Nanobody variants against a Rhodobacterales Tat pathway signal sequence domain protein

The target is a Tat pathway signal sequence domain protein from Rhodobacterales: MLTRSLLIGLAGLSLCVPALADEAPHLSIELNTTDSVEAGCRLTFVVEHNLASDLSDLVFETVLFDASGQVDRLTLFDFGSVPPNRPRVRQFEMADLACTDLSRVLFNGVNACSGEGIDAEMCNDLLKVRSRSEVEVLG

The starting nanobody, numbered sequentially along the chain, is: EVQLVESGGGLVQPGRSLTLSCAASGFSISNYAMGWYRQAPGKQRELVAAISSVATVYADSVKGRFTISRDNAKNSIYLQMNSLRPEDTALYYCAASRVPIGDTYWGQGTQVTVSS

Computed backbone of the complex, before any changes:
């Protein structure tokens, strides 16, 4: 005659915190703040990427939209060189444009993006944009 | 030294065409966003058309009538203006734009007058 005794042992739960997974490749541009200045509007960007090498030349073609939603101008935003995994601040002053007249910034495409093993198509594909300001950023 | 020199303005009748030219020197236009702006008496300067390596943009008032183009070998941009109207009367400026370096460079302008 079999007697079943159920002993519930408290097995220590190993907290297997998974190792931090490798991040997917990305190139991040954040409009951090806008400031009214004498000549117009100063845009402060934070740029960060996790690509394998320095970006030696990072330039975007950008479209600025006014408060009515019409195109105000097309310009190039030259972020210069950006090392991997080290956020950089870049500031651009938009002459003859009040911050209150700027509604949207469109990152319309890469003019230049270069580095070892890095090309413009990769930078276009990996771009992520955001804004911490009232100005919308698209890309 | 950076220079932008516009040409091709003049007096034309409504419905006619003009071609504006802008020759750049001292820099390569391929490194800038290039554009045409206009200013009529008593009004603010406004974008007409702009061109870069990936895009063209137009003001709503000129879409379908004006065409911007670029010739990198001649370091020049052009504005083909068709179906001209009296409200297109303005001083037309060529501009090159890139930040933070160099701000916007402006030409001296070429006058376009559309009247019968």
């Amino acid at each position: 005659m079999l007697t079943r005794s159920l002993l519930i042992g408290l097995a220590g739960l190993s907290l297997c915190v998974p190792a931090l997974a490798d991040e997917a490749p990305h190139l991040s541009i954040e409009l951090n703040t806008t400031d009214s200045v004498e000549a117009g509007c100063r845009l402060t960007f934070v740029v960060e990427h996790n690509l394998a090498s320095d970006l030696s030349d990072l330039v975007f073609e950008t479209v600025l939209f006014d408060a009515s939603g019409q195109v105000d101008r097309l310009t190039l935003f030259d972020f210069g060189s950006v090392p991997p995994n080290r956020p950089r601040v870049r500031q651009f002053e938009m002459a003859d444009l009040a911050c209150t007249d700027l509604s949207r910034v469109l990152f319309n495409g890469v003019n230049a993006c270069s580095g070892e093993g890095i090309d413009a198509e990769m930078c276009n594909d990996l771009l992520k944009v955001r804004s911490r300001s009232e100005v919308e950023v698209l890309g | 030294e950076v220079q932008l020199v516009e040409s091709g303005g003049g007096l034309v009748q409504p419905g006619r065409s003009l071609t504006l030219s802008c020759a750049a020197s001292g820099f390569s236009i391929s490194n800038y966003a290039m554009g045409w702006y206009r200013q009529a008496p008593g009004k603010q300067r406004e974008l007409v058309a702009a061109i870069s390596s990936v895009a063209t943009v137009y003001a709503d008032s000129v879409k379908g009538r004006f065409t911007i183009s670029r010739d990198n070998a001649k370091n020049s941009i052009y504005l083909q203006m068709n179906s001209l109207r009296p409200e297109d009367t303005a001083l037309y400026y060529c501009a090159a734009s890139r930040v933070p370096i160099g701000d916007t460079y402006w030409g001296q302008g070429t006058q376009v007058t559309v009247s019968s």

All structures and effects on binding described here are computed, not measured.

The first variant pairs Ser53→Asp in the nanobody's CDR2 with Val99→Leu in CDR3, and is expected to leave affinity about unchanged. Asp53 preserves a backbone hydrogen bond to target Glu61 and a hydrogen bond to target Asn111, but replaces serine's side-chain bond to Glu61 with a nearby like charge. Leu99, like valine, pairs its backbone with target Leu76 and Asp78 and rests against target Phe77, Phe92 and Met94. Neither swap is kept.

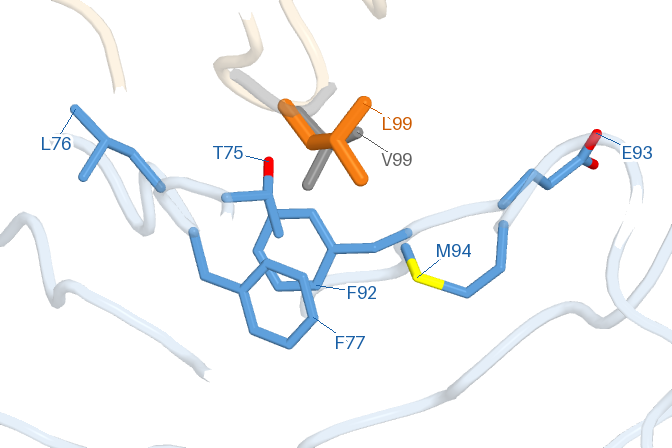
Val99→Leu, with the old side chain gray, the new one orange, and target residues including Phe77, Phe92 and Met94 blue. Each close-up shows one of several predicted models, with close polar atoms joined by dashes; the text counts only contacts that most of the models share.

Tyr32→Asn, in CDR1, is expected to hurt badly. Either side chain only grazes target Leu76, so the contacts do not explain the loss. The tyrosine may help shape the nanobody's own loops.

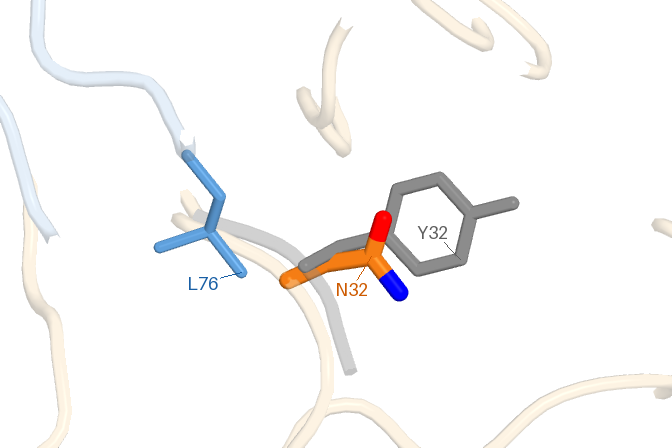
Tyr32→Asn beside target Leu76.

In CDR3, Ser97→Asp is computed to be unfavorable. Aspartate touches and hydrogen bonds to target Thr75 just as serine does, so the cost may come from partly burying a charge.

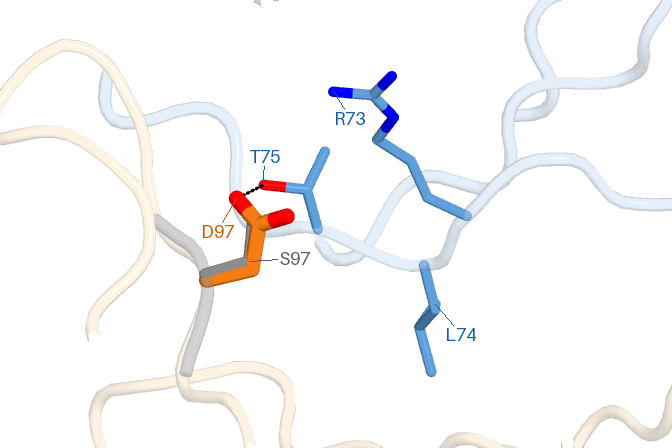
Ser97→Asp with target Arg73, Leu74 and Thr75.

Combining Ala33→Ser in CDR1 with Ser53→Phe and Val99→Ile is expected to reduce affinity sharply. Ser33 gains a hydrogen bond to the backbone of target Leu74 but lets go of target Leu76. Phe53 cannot make serine's side-chain bonds to target Glu61 and Asn111, and Ile99 retains the backbone pairing but loses target Phe77. Any of these losses could contribute.

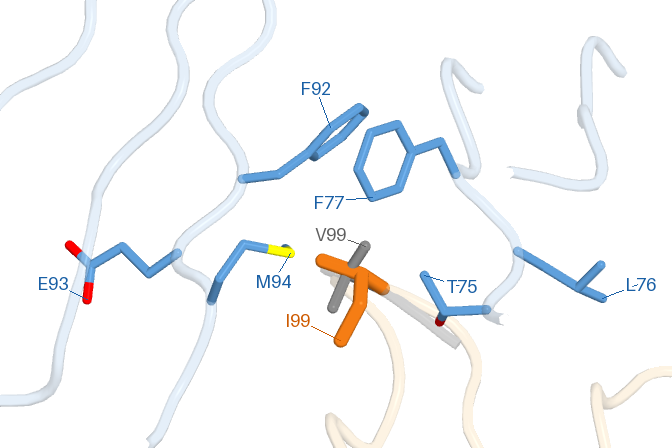
Val99→Ile near target Phe77, Phe92 and Met94.

The CDR3 swap Arg98→Met is computed to be strongly unfavorable. Arginine lies against target Val59, Leu76 and Asp78 and forms a salt bridge with the aspartate. Methionine still touches Leu76 and Asp78 but gives up Val59 and the bridge, suggesting that a long side chain is not enough without the charge.

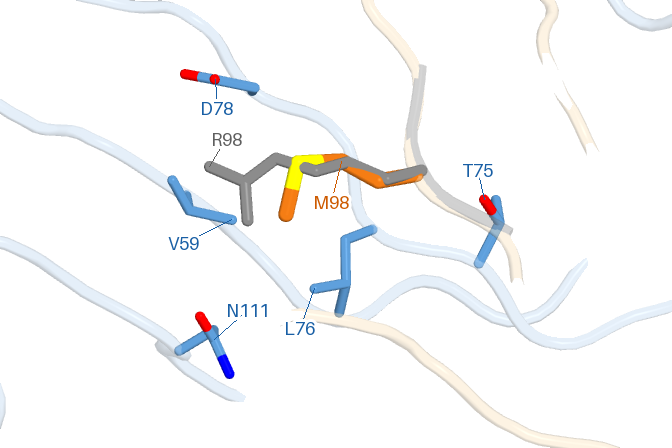
Arg98→Met with target Val59, Leu76 and Asp78.

Ser52→Tyr and Val54→Lys in CDR2, together with Pro100→Glu in CDR3, are expected to hurt greatly. In the starting design, Ser52 and Val54 sit against target Glu61, and Pro100 against target Asp78 and Phe92. The variant cannot be placed reliably on the target, so its new contacts are unknown.

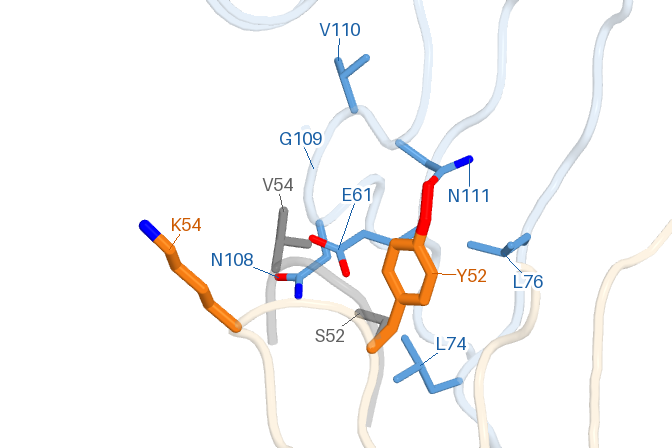
Ser52→Tyr and Val54→Lys, shown with target Glu61, Leu74 and Asn108.

On its own, Ser52→Asp is expected to enhance affinity. The local chemistry does not readily explain this: aspartate trades a hydrogen bond to target Glu61 for a close like charge, and nanobody residues 53 and 54 lose their backbone bonds to that glutamate. Gains elsewhere may compensate, as the nanobody's Val54 reaches target Asn108, its Val57 meets target Leu74, and its Arg98 backbone bonds to target Thr75. This variant replaces the start as the best design so far.

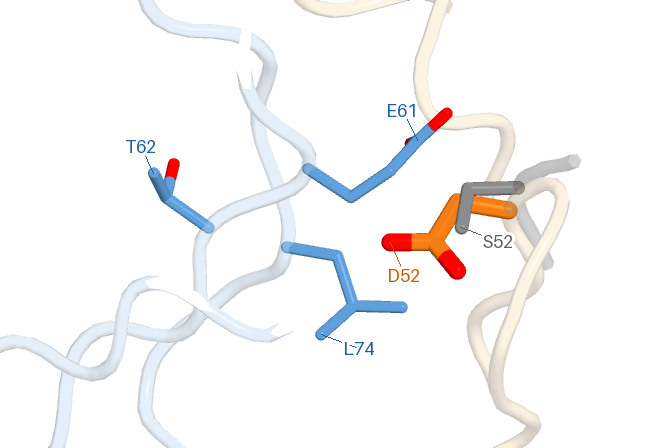
Ser52→Asp with target Glu61, Thr62 and Leu74.

On that background, Ser30→Asp in CDR1 with Asp52→Ala and Ser53→Arg is computed to be favorable. Ala52 still touches target Glu61 without the like charge, and the backbone bonds from nanobody residues 53 and 54 return. Arg53 gives up serine's side-chain bond to Glu61, but lies along target Asn111 and bonds to its backbone. Residue 30 loses its own backbone bond to Asn111. Relief of charge repulsion is a plausible reason, though no swap is isolated, and all three are carried forward.

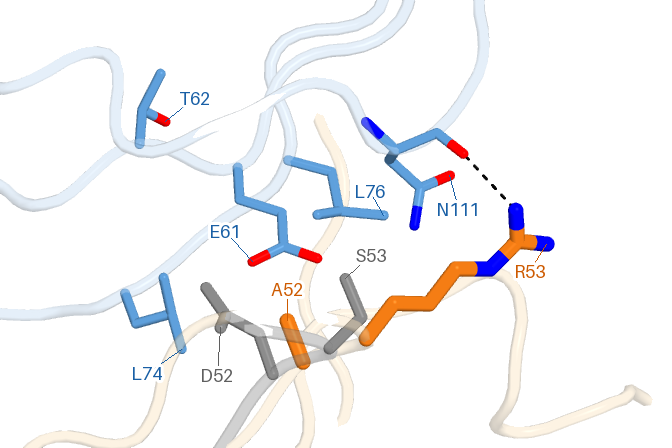
Asp52→Ala and Ser53→Arg near target Glu61 and Asn111.

A variant with the CDR2 swap Ala50→Leu, plus Arg98→Val and Val99→Leu, is expected to reduce affinity greatly. Leu50 adds target Arg73 to alanine's contact with target Leu74, while the nanobody's framework residue Leu47 leaves target Val71 and Asp72. Leu99 keeps valine's contacts. Val98 retains only target Leu76, and its lost salt bridge is a likely contributor, given the methionine result.

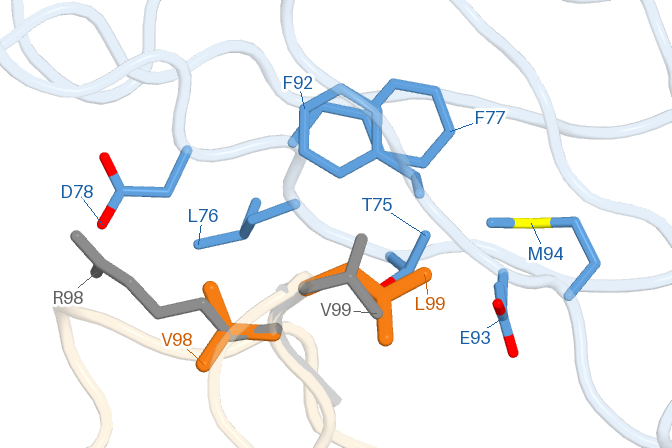
Arg98→Val and Val99→Leu with target Leu76, Phe77, Asp78 and Phe92.

Together, Val54→Phe and Ser97→Lys are expected to hurt. Phe54 stays on target Glu61 and extends to target Gly109 and Val110, but Lys97 loses serine's hydrogen bond to target Thr75, and nanobody Leu47 again loses its contacts. As with aspartate, a charged residue may be a poor fit at 97, although the phenylalanine could share the blame.

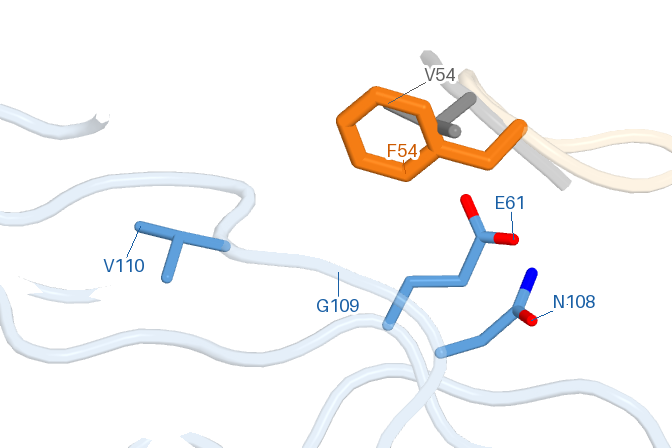
Val54→Phe beside target Glu61, Gly109 and Val110.

Arg98→Phe is computed to be highly unfavorable. The ring contacts target Leu76 and Asp78, but the salt bridge and the contact with target Val59 disappear. Aromatic bulk appears to be no substitute for arginine's charge and reach.

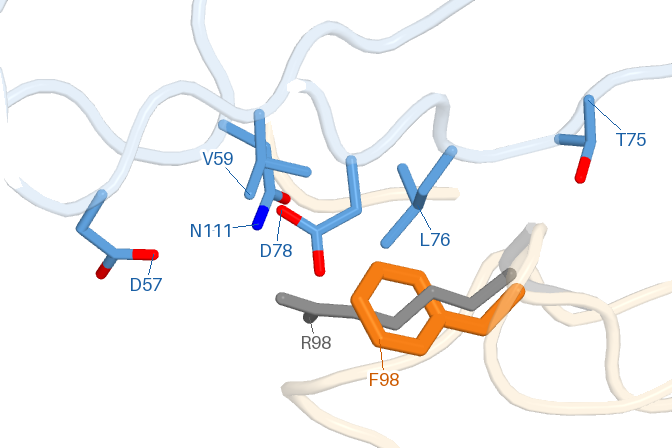
Arg98→Phe with target Val59, Leu76 and Asp78.

The neighboring CDR2 swaps Ala55→Thr and Thr56→Ile are expected to help. Ala55 already offers a backbone hydrogen bond to target Glu61 and touches target Leu74 and Asn108. Threonine keeps these contacts, and its hydroxyl allows new hydrogen bonds to Glu61 and Asn108. Residue 56 makes no lasting contact with the target in either form, so Thr55 is the likelier contributor, but it is not tested alone. Both swaps join the best design so far.

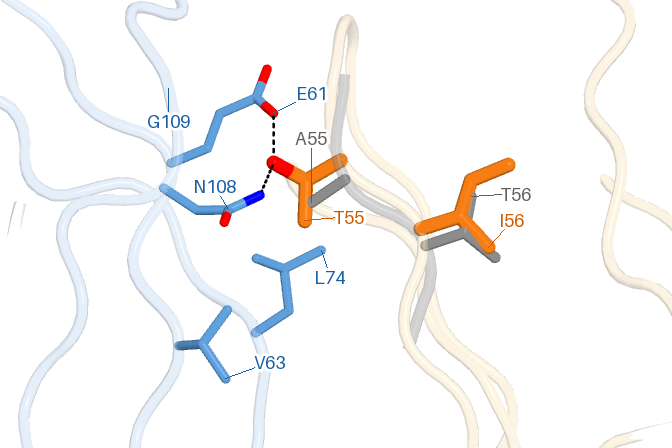
Ala55→Thr and Thr56→Ile with target Glu61, Leu74 and Asn108.

Introducing Tyr32→Asp, Ala50→Phe and Arg53→Glu is expected to reduce affinity severely. Glu53 keeps the backbone bond to target Glu61 but loses arginine's hold on target Asn111, and brings another acid to this region. Phe50 still touches target Leu74, although nanobody Ala33 no longer does. Asp32 only skims target Leu76, yet removing this tyrosine is already predicted to be costly with asparagine. The contributions cannot be separated.

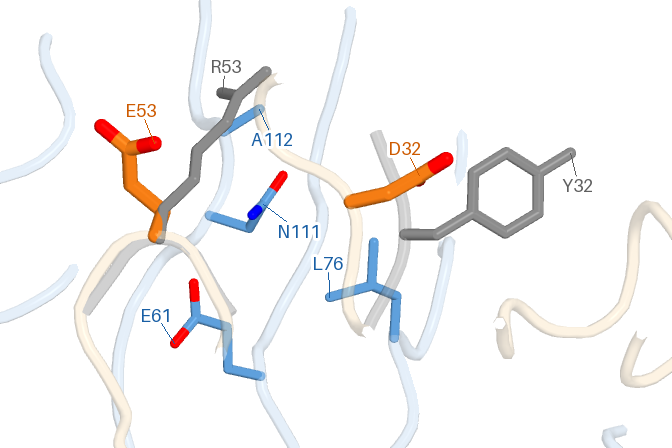
Arg53→Glu and Tyr32→Asp with target Glu61, Leu76 and Asn111.

Val54→Tyr is computed to be roughly neutral and is not kept. Tyrosine maintains the backbone bond and packing with target Glu61 while losing target Gly109, so the larger ring seems to add nothing useful.

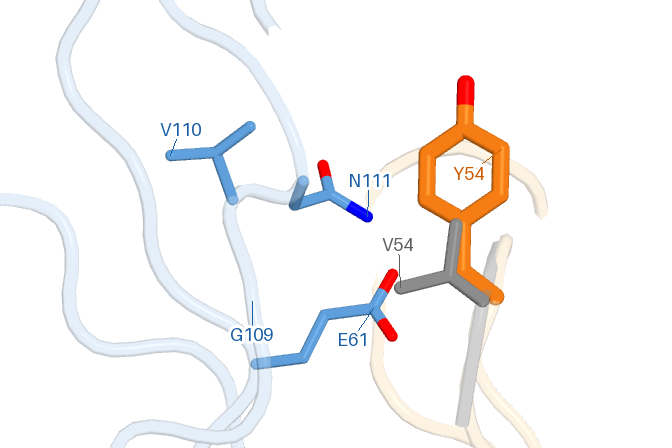
Val54→Tyr near target Glu61, Gly109 and Val110.

Little change in affinity is expected from Val99→Tyr, which is also set aside. The ring adds target Thr75 and Glu93 to valine's contacts, and the backbone pairing survives. Valine apparently already covers the useful part of this hydrophobic patch.

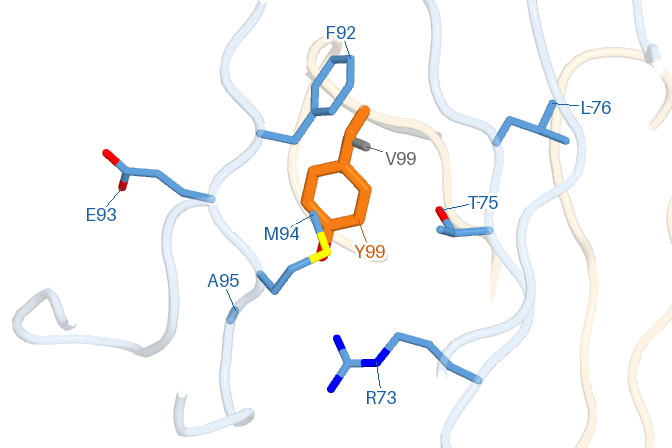
Val99→Tyr with target Thr75, Phe92, Glu93 and Met94.

With Arg53→His, predicted affinity stays about the same, and arginine is retained. Histidine keeps the backbone bond to target Glu61 and still lies against target Asn111, making its own hydrogen bond in place of arginine's bond to the Asn111 backbone. A polar contact there may matter more than a full positive charge.

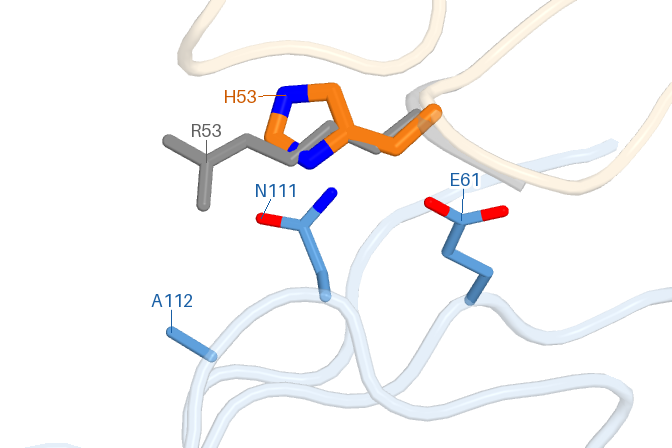
Arg53→His beside target Glu61, Asn111 and Ala112.

The best design overall carries Ser30→Asp, Ser52→Ala, Ser53→Arg, Ala55→Thr and Thr56→Ile. It is computed to be far more favorable than the start, with a confidently predicted interface. Its sequence is: EVQLVESGGGLVQPGRSLTLSCAASGFSIDNYAMGWYRQAPGKQRELVAAIARVTIVYADSVKGRFTISRDNAKNSIYLQMNSLRPEDTALYYCAASRVPIGDTYWGQGTQVTVSS

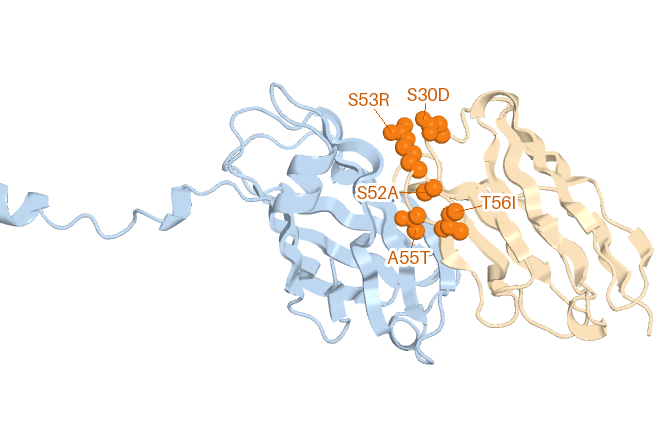
The final complex, with the target pale blue, the nanobody pale orange, and side chains that differ from the start as orange spheres.

Against this target, the predictions favor a CDR3 that pairs its backbone with the strand bearing target Leu76 and Asp78. They favor arginine at nanobody position 98, bridging to Asp78, and disfavor hydrophobic replacements. Position 99 suits a side chain that covers target Phe77, Phe92 and Met94, with valine sufficient and tyrosine tolerated. At 97, a small neutral serine bonded to target Thr75 is preferred to a charge.

In CDR2, the predictions favor a backbone that hydrogen bonds to target Glu61 from positions 53 to 55. The preferred combination has alanine at 52, a side chain such as arginine or histidine at 53 that bonds to target Asn111, and threonine at 55 linking target Glu61 and Asn108. They also favor keeping nanobody Tyr32, despite its slight contact, and, less certainly, the small Ala33 and Ala50 against target Leu74. Bulk added for its own sake is best avoided: it brings no predicted gain at 54 or 99, and every variant with a large residue at 50 or 52, always alongside other swaps, is computed to be strongly unfavorable.